# Mutating a nanobody against a DUF2188 domain

The surface this nanobody covers is a patch of β-strands and adjoining loops on a DUF2188 domain-containing protein from Cupriavidus. It mixes aromatic and aliphatic side chains with histidines and charged residues.

Target sequence: MIMTSRNIHVMPDHDRGWAVTVEGPNGATVLFPTEAEAIAAGTDAAKQDGVELFIHDRDGWIRERNSFEPVKHCQS

Starting nanobody: QVQLAESGGGLVQAGGSLRLSCAASGRAISSLDVGWFRQAPGKERDFVAGIIARSGGTYYADSVKGRFTITRDNYKNTLYLQMDSLKPEDTAVYYCKGIDASAKYTEENSVWGQGTLVTVSS

The two are predicted to dock like this:
């Protein structure tokens, strides 16, 4: 089993909307009319799943990365 | 300095398949966030697919999801784009792009290939 990171991406859609996409070849995609709505939904999804959120610029390339991955708090 | 060189473009009939290659030099491709873009004549450049260096996670533009597969081969230091079920609307010059995953996400830290033309005839 490969440890599958299902990070979340907020990307522009060519039709003037924004997509929230789960990583992977079969990852789900949900469209939103605005960047702000997509970021809010993507942030909620990334927090719920404990993964990273990648926010893309209008050219489609990565602009920002926000990590919601669990942090190890115990010292061993 | 990182350099990227695309190859594998050509003429293919609708419904066909083609695999593009992007050979990286100067750095290990496993250290790069990498992706494919395309630009049809007279249109803006569009994102196609990418791989995150750290997670190995793939992500795709909605228009190619299920038809295109992005992979990388760290041994050959090469990024690939397998394009299946091709449509005339996929006709474009395809570019690969990379950035050192440890660098700030800026155009100055990014590198582009020169592009390879894919023509899909109906």
């Amino acid at each position: 089993m490969i440890m599958t990171s299902r990070n979340i991406h907020v990307m522009p859609d060519h039709d003037r909307g924004w997509a929230v996409t789960v990583e992977g070849p079969n990852g789900a995609t949900v469209l939103f009319p605005t960047e702000a709505e997509a970021i809010a939904a993507g942030t909620d999804a990334a927090k719920q799943d404990g993964v990273e959120l990648f926010i893309h610029d209008r050219d489609g390339w990565i602009r920002e990365r926000n990590s919601f991955e669990p942090v190890k708090h115990c010292q061993s | 300095q990182v350099q990227l060189a695309e190859s594998g473009g050509g003429l293919v009939q609708a419904g066909g398949s083609l695999r593009l290659s992007c050979a990286a030099s100067g750095r290990a491709i496993s250290s790069l966030d990498v992706g494919w873009f395309r630009q049809a004549p007279g249109k803006e450049r569009d994102f196609v697919a990418g791989i995150i260096a750290r997670s190995g996670g793939t992500y795709y533009a909605d228009s190619v999801k299920g038809r295109f597969t992005i992979t990388r081969d760290n041994y050959k230091n090469t990024l690939y784009l397998q394009m299946d079920s091709l449509k005339p609307e996929d006709t474009a010059v395809y570019y690969c792009k990379g950035i050192d995953a440890s660098a700030k996400y800026t155009e100055e830290n990014s590198v582009w290939g020169q592009g390879t033309l894919v023509t899909v005839s109906s």

All structures and outcomes here come from computation, and none has been measured. Residues are numbered sequentially along each chain, so nanobody positions do not follow an antibody numbering scheme.

At the start, the nanobody's framework residues F37 and F47 and CDR3 residues K97 and I99 surround target W61. CDR2 lies across target H9, M11, F54 and H56, while CDR1 and CDR3 both reach target I62. Each trial makes one nanobody mutation in the current lead, initially the starting design, and is compared with that lead.

## Trial 1: T58R

T58 in CDR2 forms a backbone-to-backbone hydrogen bond with target G24. Replacing it with arginine lowers predicted affinity, and the model cannot place the variant reliably. Arginine could in principle make the same backbone bond, so that contact does not explain the drop.

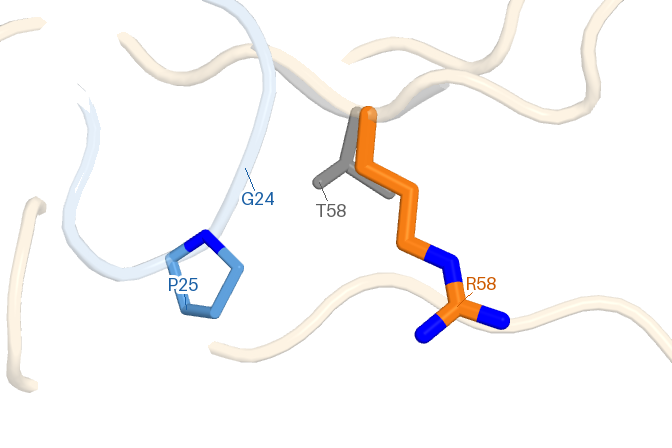
T58R near target G24 and P25, with the old side chain in gray, the new one in orange and target residues in blue. The close-ups each come from a single predicted structure, whose polar contacts are dashed; the text counts only contacts that most of the models share.

## Trial 2: Y105G

Y105 in CDR3 rests against target I62 and R63, and this mutation removes its side chain. The variant underperforms in silico. Glycine only grazes target W61, so the likely cost is the ring's packing against the isoleucine and the arginine.

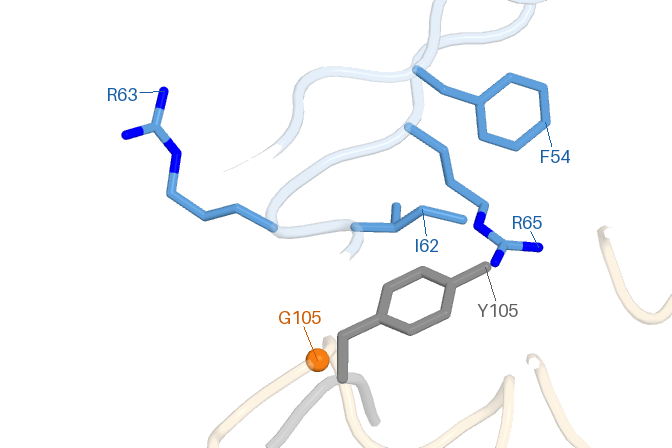
Y105G with target F54, I62, R63 and R65.

## Trial 3: Y105N

Here the same tyrosine, lying on target I62 and R63, becomes a smaller polar residue. This scores below the current lead. Asparagine hydrogen-bonds to the backbone of target I62, but that apparently cannot replace a broad aromatic face.

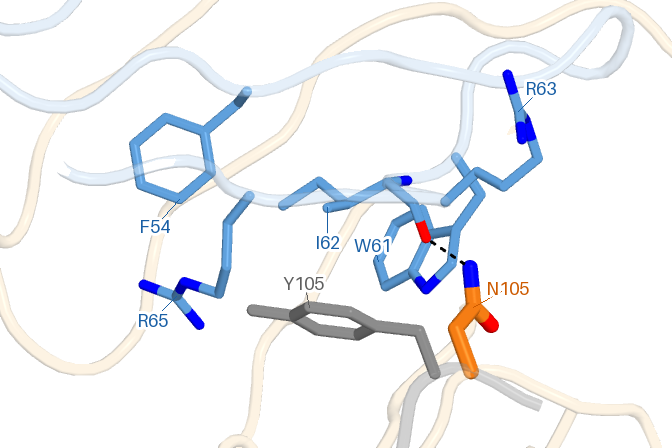
Y105N with target F54, W61, I62, R63 and R65.

## Trial 4: R54K

R54 in CDR2 sits close to another positive charge, target R65. With lysine there, predicted affinity is about the same. The new side chain just brushes target E52 and E69. The charge is conserved, which probably makes the exchange easy to tolerate.

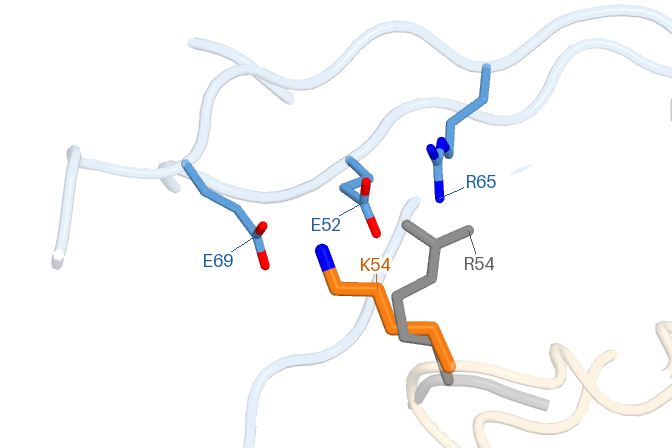
R54K among target E52, R65 and E69.

## Trial 5: G57I

G57 in CDR2 makes only slight contact with target E23. The isoleucine variant scores far below the current lead and has no dependable binding pose. A side chain that branches right next to the backbone may be awkward in this loop, though there is no reliable structure to check that against.

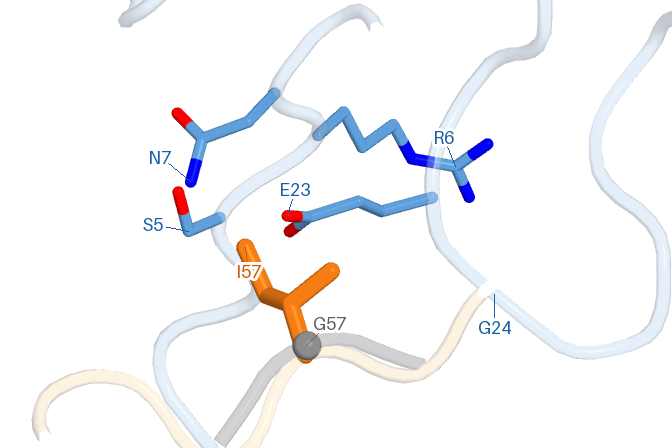
G57I laid onto the earlier design's pose, near target N7, E23 and G24.

## Trial 6: D33G

D33 in CDR1 lies against target I62. Cutting it back to glycine sharply lowers predicted affinity and leaves the pose uncertain. Lost packing may contribute, as may extra flexibility in CDR1. This trial cannot tell us whether the negative charge matters.

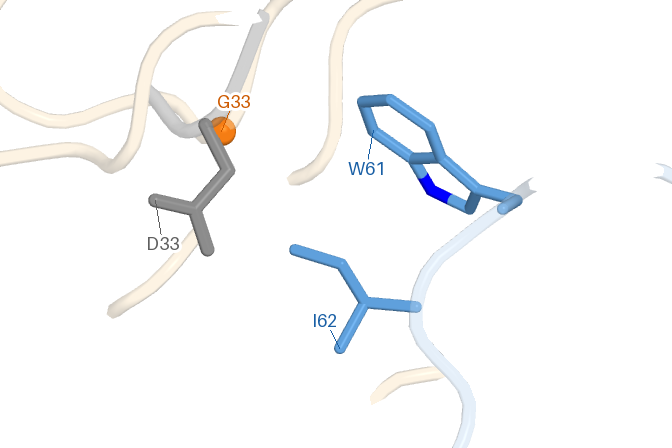
D33G laid onto the earlier design's pose, beside target W61 and I62.

## Trial 7: S110D

S110 in CDR3 grazes target W61. Aspartate at this position underperforms in silico, with no well-defined complex. One possible reason is that a carboxylate is costly to shield from water beside a largely nonpolar ring.

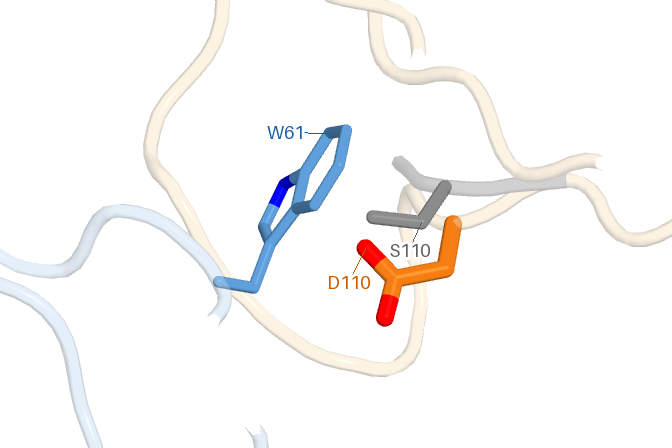
S110D next to target W61.

## Trial 8: Y105W

Tryptophan offers a larger ring in place of the tyrosine that covers target I62 and R63. Predicted affinity is lower. W105 keeps those partners, and elsewhere nanobody D46 gains packing and a hydrogen bond with target H14, while nanobody D62 forms a salt bridge with target R16.

These contacts don't account for the decline. Together with the glycine and asparagine results, it suggests that tyrosine's particular size and shape suit the site.

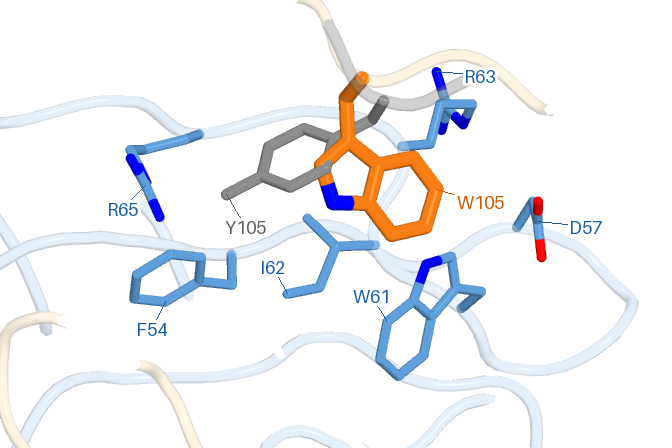
Y105W with target W61, I62, R63 and R65.

## Trial 9: K97L

K97, at the base of CDR3, presses against target W61. The leucine variant underperforms by a wide margin in silico, and its placement is unreliable. Lysine can lay its long chain along an indole and offer its charge to the ring face. Shorter, branched leucine may lack the reach or the chemistry.

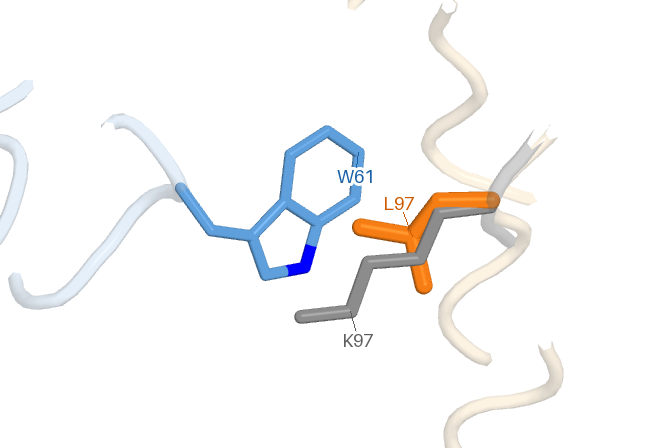
K97L laid onto the earlier design's pose, beside target W61.

## Trial 10: Y59W

Y59 in CDR2 covers target H9, M11 and H56. Tryptophan here outperforms the current lead in silico, so Y59W is carried forward.

W59 gives up target H9 but keeps M11 and H56 and extends to W61 and I62. It also hydrogen-bonds to target H56 and the backbone of target G60. The larger ring probably helps by bridging the strands and the neighboring loop. Two like-charge pairings disappear as well: nanobody R54 with target R65, and nanobody D62 with target D13.

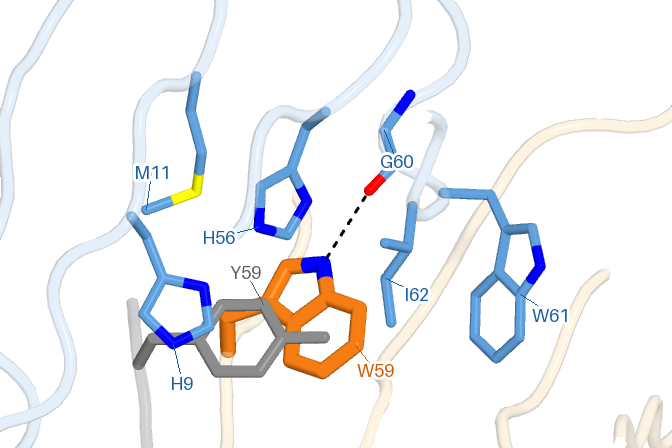
Y59W with target H9, M11, H56, G60, W61 and I62.

## Trial 11: G35L

G35 in CDR1 is in marginal contact with target W61. With leucine, predicted affinity is much lower and no trustworthy pose emerges. Glycine likely leaves space for the target's indole, which a leucine side chain would crowd.

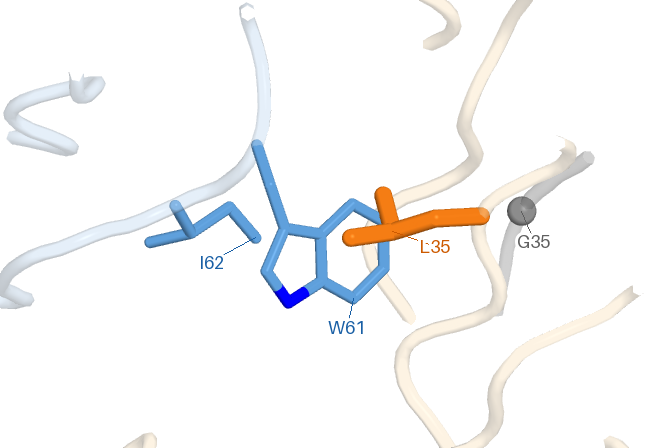
G35L laid onto the earlier design's pose, near target W61 and I62.

## Trial 12: G57W

The glycine that skims target E23 now becomes tryptophan. This variant scores above the current lead and replaces it, giving G57W/Y59W.

W57 spreads over target H9, M11 and E23, including the histidine that position 59 no longer covers. Nanobody F47 gains packing with target D59, while nanobody Y105 loses contact with target E64. Given the isoleucine result, the benefit seems to come from a broad, flat ring more than from hydrophobic bulk alone.

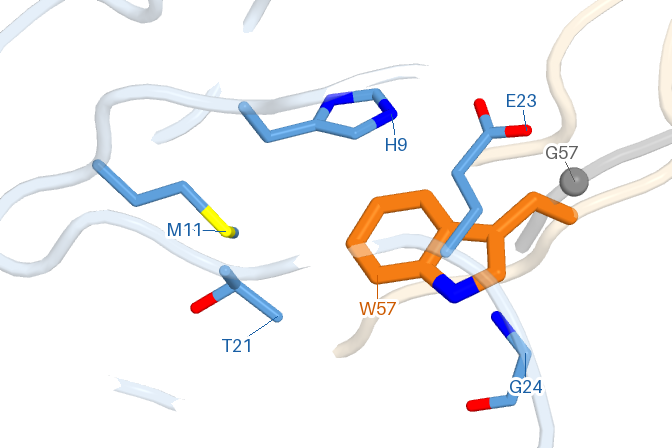
G57W with target H9, M11, T21, E23 and G24.

## Trial 13: K104G

K104 in CDR3 has no persistent contact with the target. Changing it to glycine leaves predicted affinity essentially unchanged, and the lead stays as it is. Glycine makes no lasting contact either, consistent with a position that contributes little to the interface.

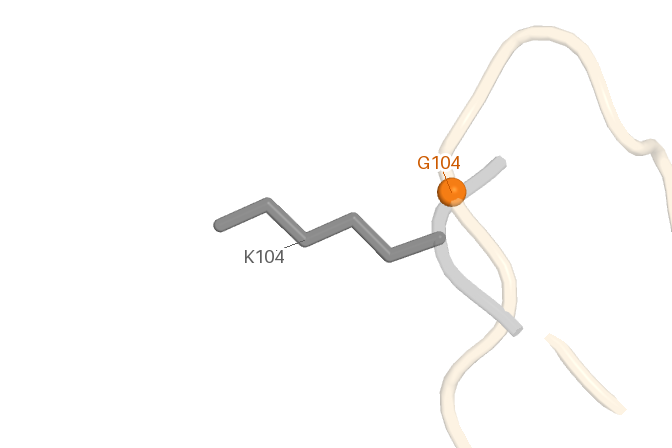
K104G, with no target residue close enough to be drawn.

## Trial 14: T58P

In the current lead, T58 sits between the two new tryptophans and no longer touches the target consistently. Proline raises predicted affinity, and G57W/T58P/Y59W becomes the lead.

P58 has no stable target contact of its own. The gains appear in CDR3, where Y105 packs against target E64 and hydrogen-bonds to target R65. Proline restricts the backbone as arginine does not, so it may hold CDR2 in a useful shape, but that is an inference.

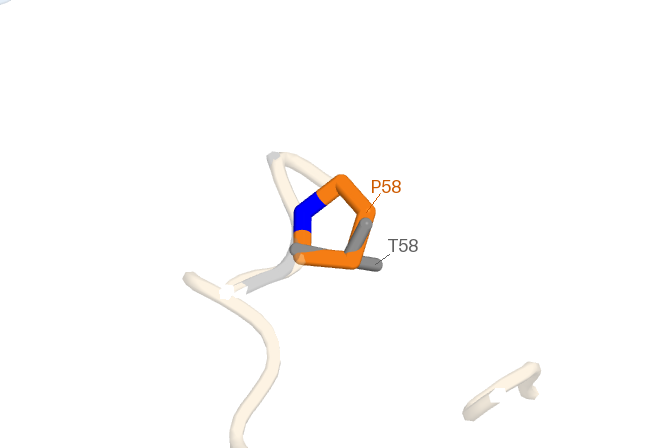
T58P, with no target residue near enough to be shown.

## Trial 15: W57K

Nanobody W57 now lies across target H9, M11, T21 and E23. Substituting lysine gives a variant that scores far below the current lead.

K57 retains only target E23. Hydrogen bonds also vanish from nanobody F47 to target D59, nanobody S55 to target E23, and nanobody W59 to target H56. An opposite charge near the glutamate seems a poor trade for a ring that covers the strands and may steady its neighbors.

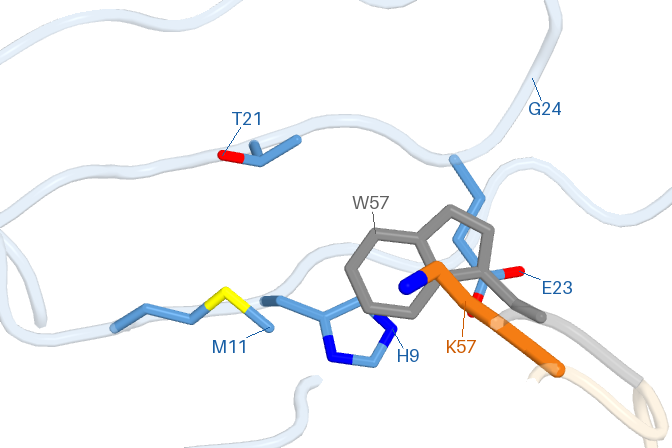
W57K with target H9, M11, T21, E23 and G24.

## Trial 16: S102T

S102 in CDR3 lightly touches target R65. Threonine scores about level with the current lead and is not kept. T102 makes a backbone hydrogen bond with that arginine, but neither this bond nor the extra methyl group brings an evident predicted benefit.

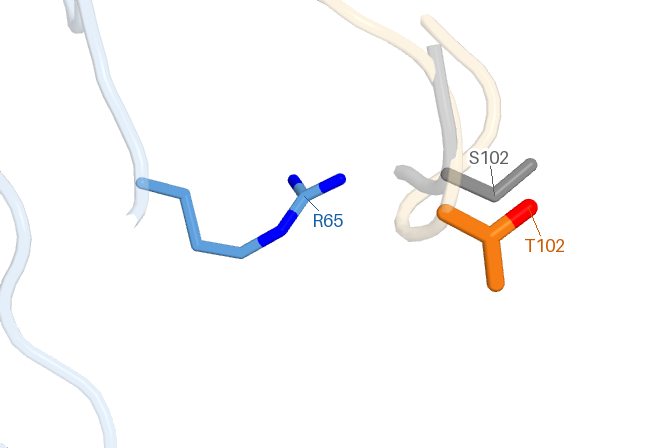
S102T beside target R65.

## Trial 17: W59L

Nanobody W59 packs against target M11, H56, W61 and I62, with hydrogen bonds to H56 and the G60 backbone. Predicted affinity falls steeply when it becomes leucine.

L59 still reaches target H56, W61 and I62, but loses M11 and the hydrogen bonds. Nanobody W57 also loses target M11 and T21, and nanobody D33 loses target I62, although nanobody Y105 picks up target W61. A smaller, purely nonpolar side chain apparently cannot support the surrounding interface.

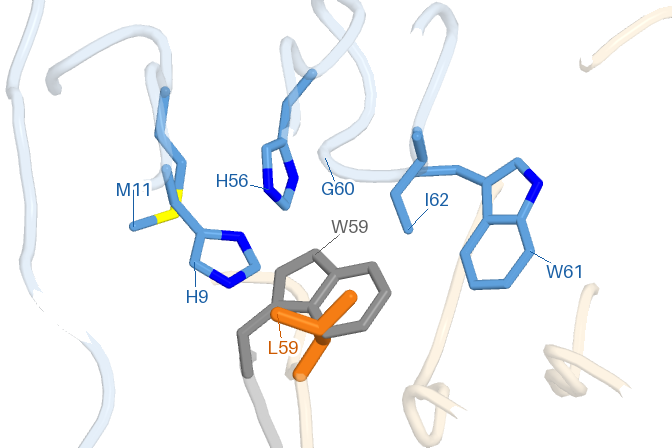
W59L with target H9, M11, H56, G60, W61 and I62.

## Trial 18: R54K

This mutation returns in a different setting, since nanobody R54 now forms salt bridges with target E52 and E69. Once again, the variant performs much like the current lead in silico, and arginine stays.

K54 keeps the bridge to target E69 only, while nanobody D62 gains a hydrogen bond to the backbone of target H14. Either positive side chain seems adequate beside these glutamates.

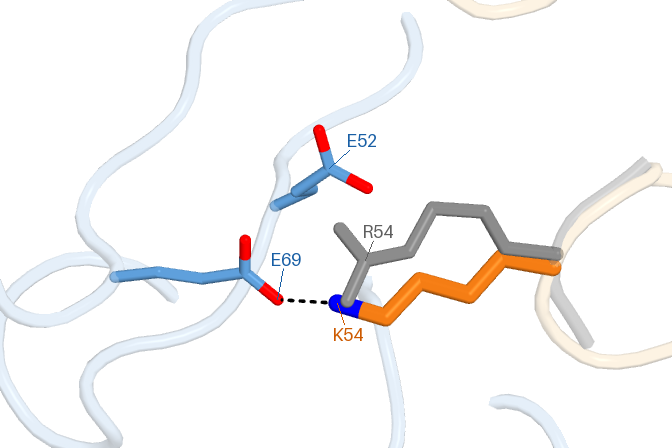
R54K with target E52 and E69.

## Trial 19: W59N

Asparagine replaces the tryptophan that spans target M11, H56, W61 and I62 and hydrogen-bonds to H56 and G60. The variant scores well below the current lead, a large drop.

N59 preserves only the bond to the target G60 backbone, and nanobody F47 loses its backbone bond to target D59. Read alongside leucine, this suggests that neither partial packing nor hydrogen bonding alone can stand in for an indole that supplies both.

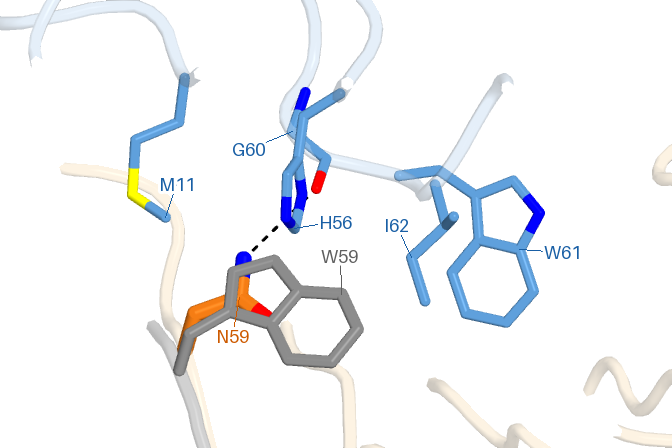
W59N with target M11, H56, G60, W61 and I62.

## The resulting design: G57W/T58P/Y59W

The best design carries three adjacent CDR2 mutations. Its predicted affinity is far higher than that of the starting nanobody, and its interface is modelled with confidence.

Final nanobody: QVQLAESGGGLVQAGGSLRLSCAASGRAISSLDVGWFRQAPGKERDFVAGIIARSGWPWYADSVKGRFTITRDNYKNTLYLQMDSLKPEDTAVYYCKGIDASAKYTEENSVWGQGTLVTVSS

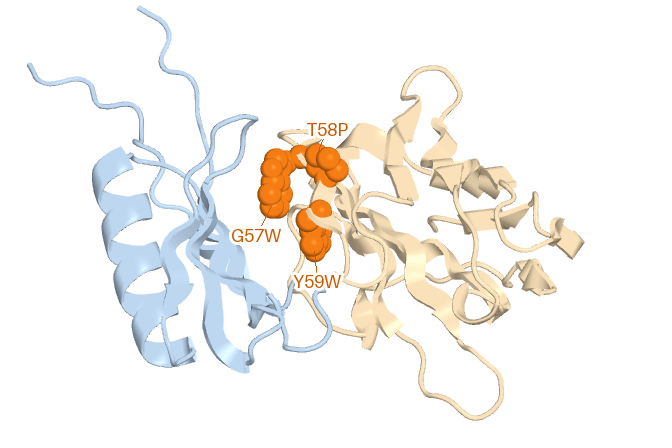
The whole final complex, with the target in pale blue, the nanobody in pale orange and the side chains that differ from the start as orange spheres.

## What this target wants from a binder

The predictions favor broad aromatic coverage of the target's strands. Tryptophan at nanobody position 57 covers target H9, M11, T21 and E23. Another at position 59 links target M11 and H56 to W61 and I62, adding hydrogen bonds to H56 and G60. Proline between them is favored, probably for its effect on loop shape.

Around target W61, the predictions favor keeping nanobody K97, the tiny G35 and the small, neutral S110. Nanobody F37 and F47 also enclose that ring, though neither is mutated here. Nanobody D33 is worth retaining against target I62, and tyrosine is the best residue tried at position 105, where it lies along target I62, R63, E64 and R65.

There is more freedom at the edges. Nanobody position 54 accepts arginine or lysine near target E52 and E69, position 102 accepts serine or threonine, and position 104 can lose its side chain.

The predictions argue against isoleucine or lysine at nanobody position 57, arginine at 58, smaller side chains at 59, and leucine or aspartate at the sites tested around target W61. An added hydrogen bond or salt bridge is not enough by itself: the favored designs keep their aromatic packing intact.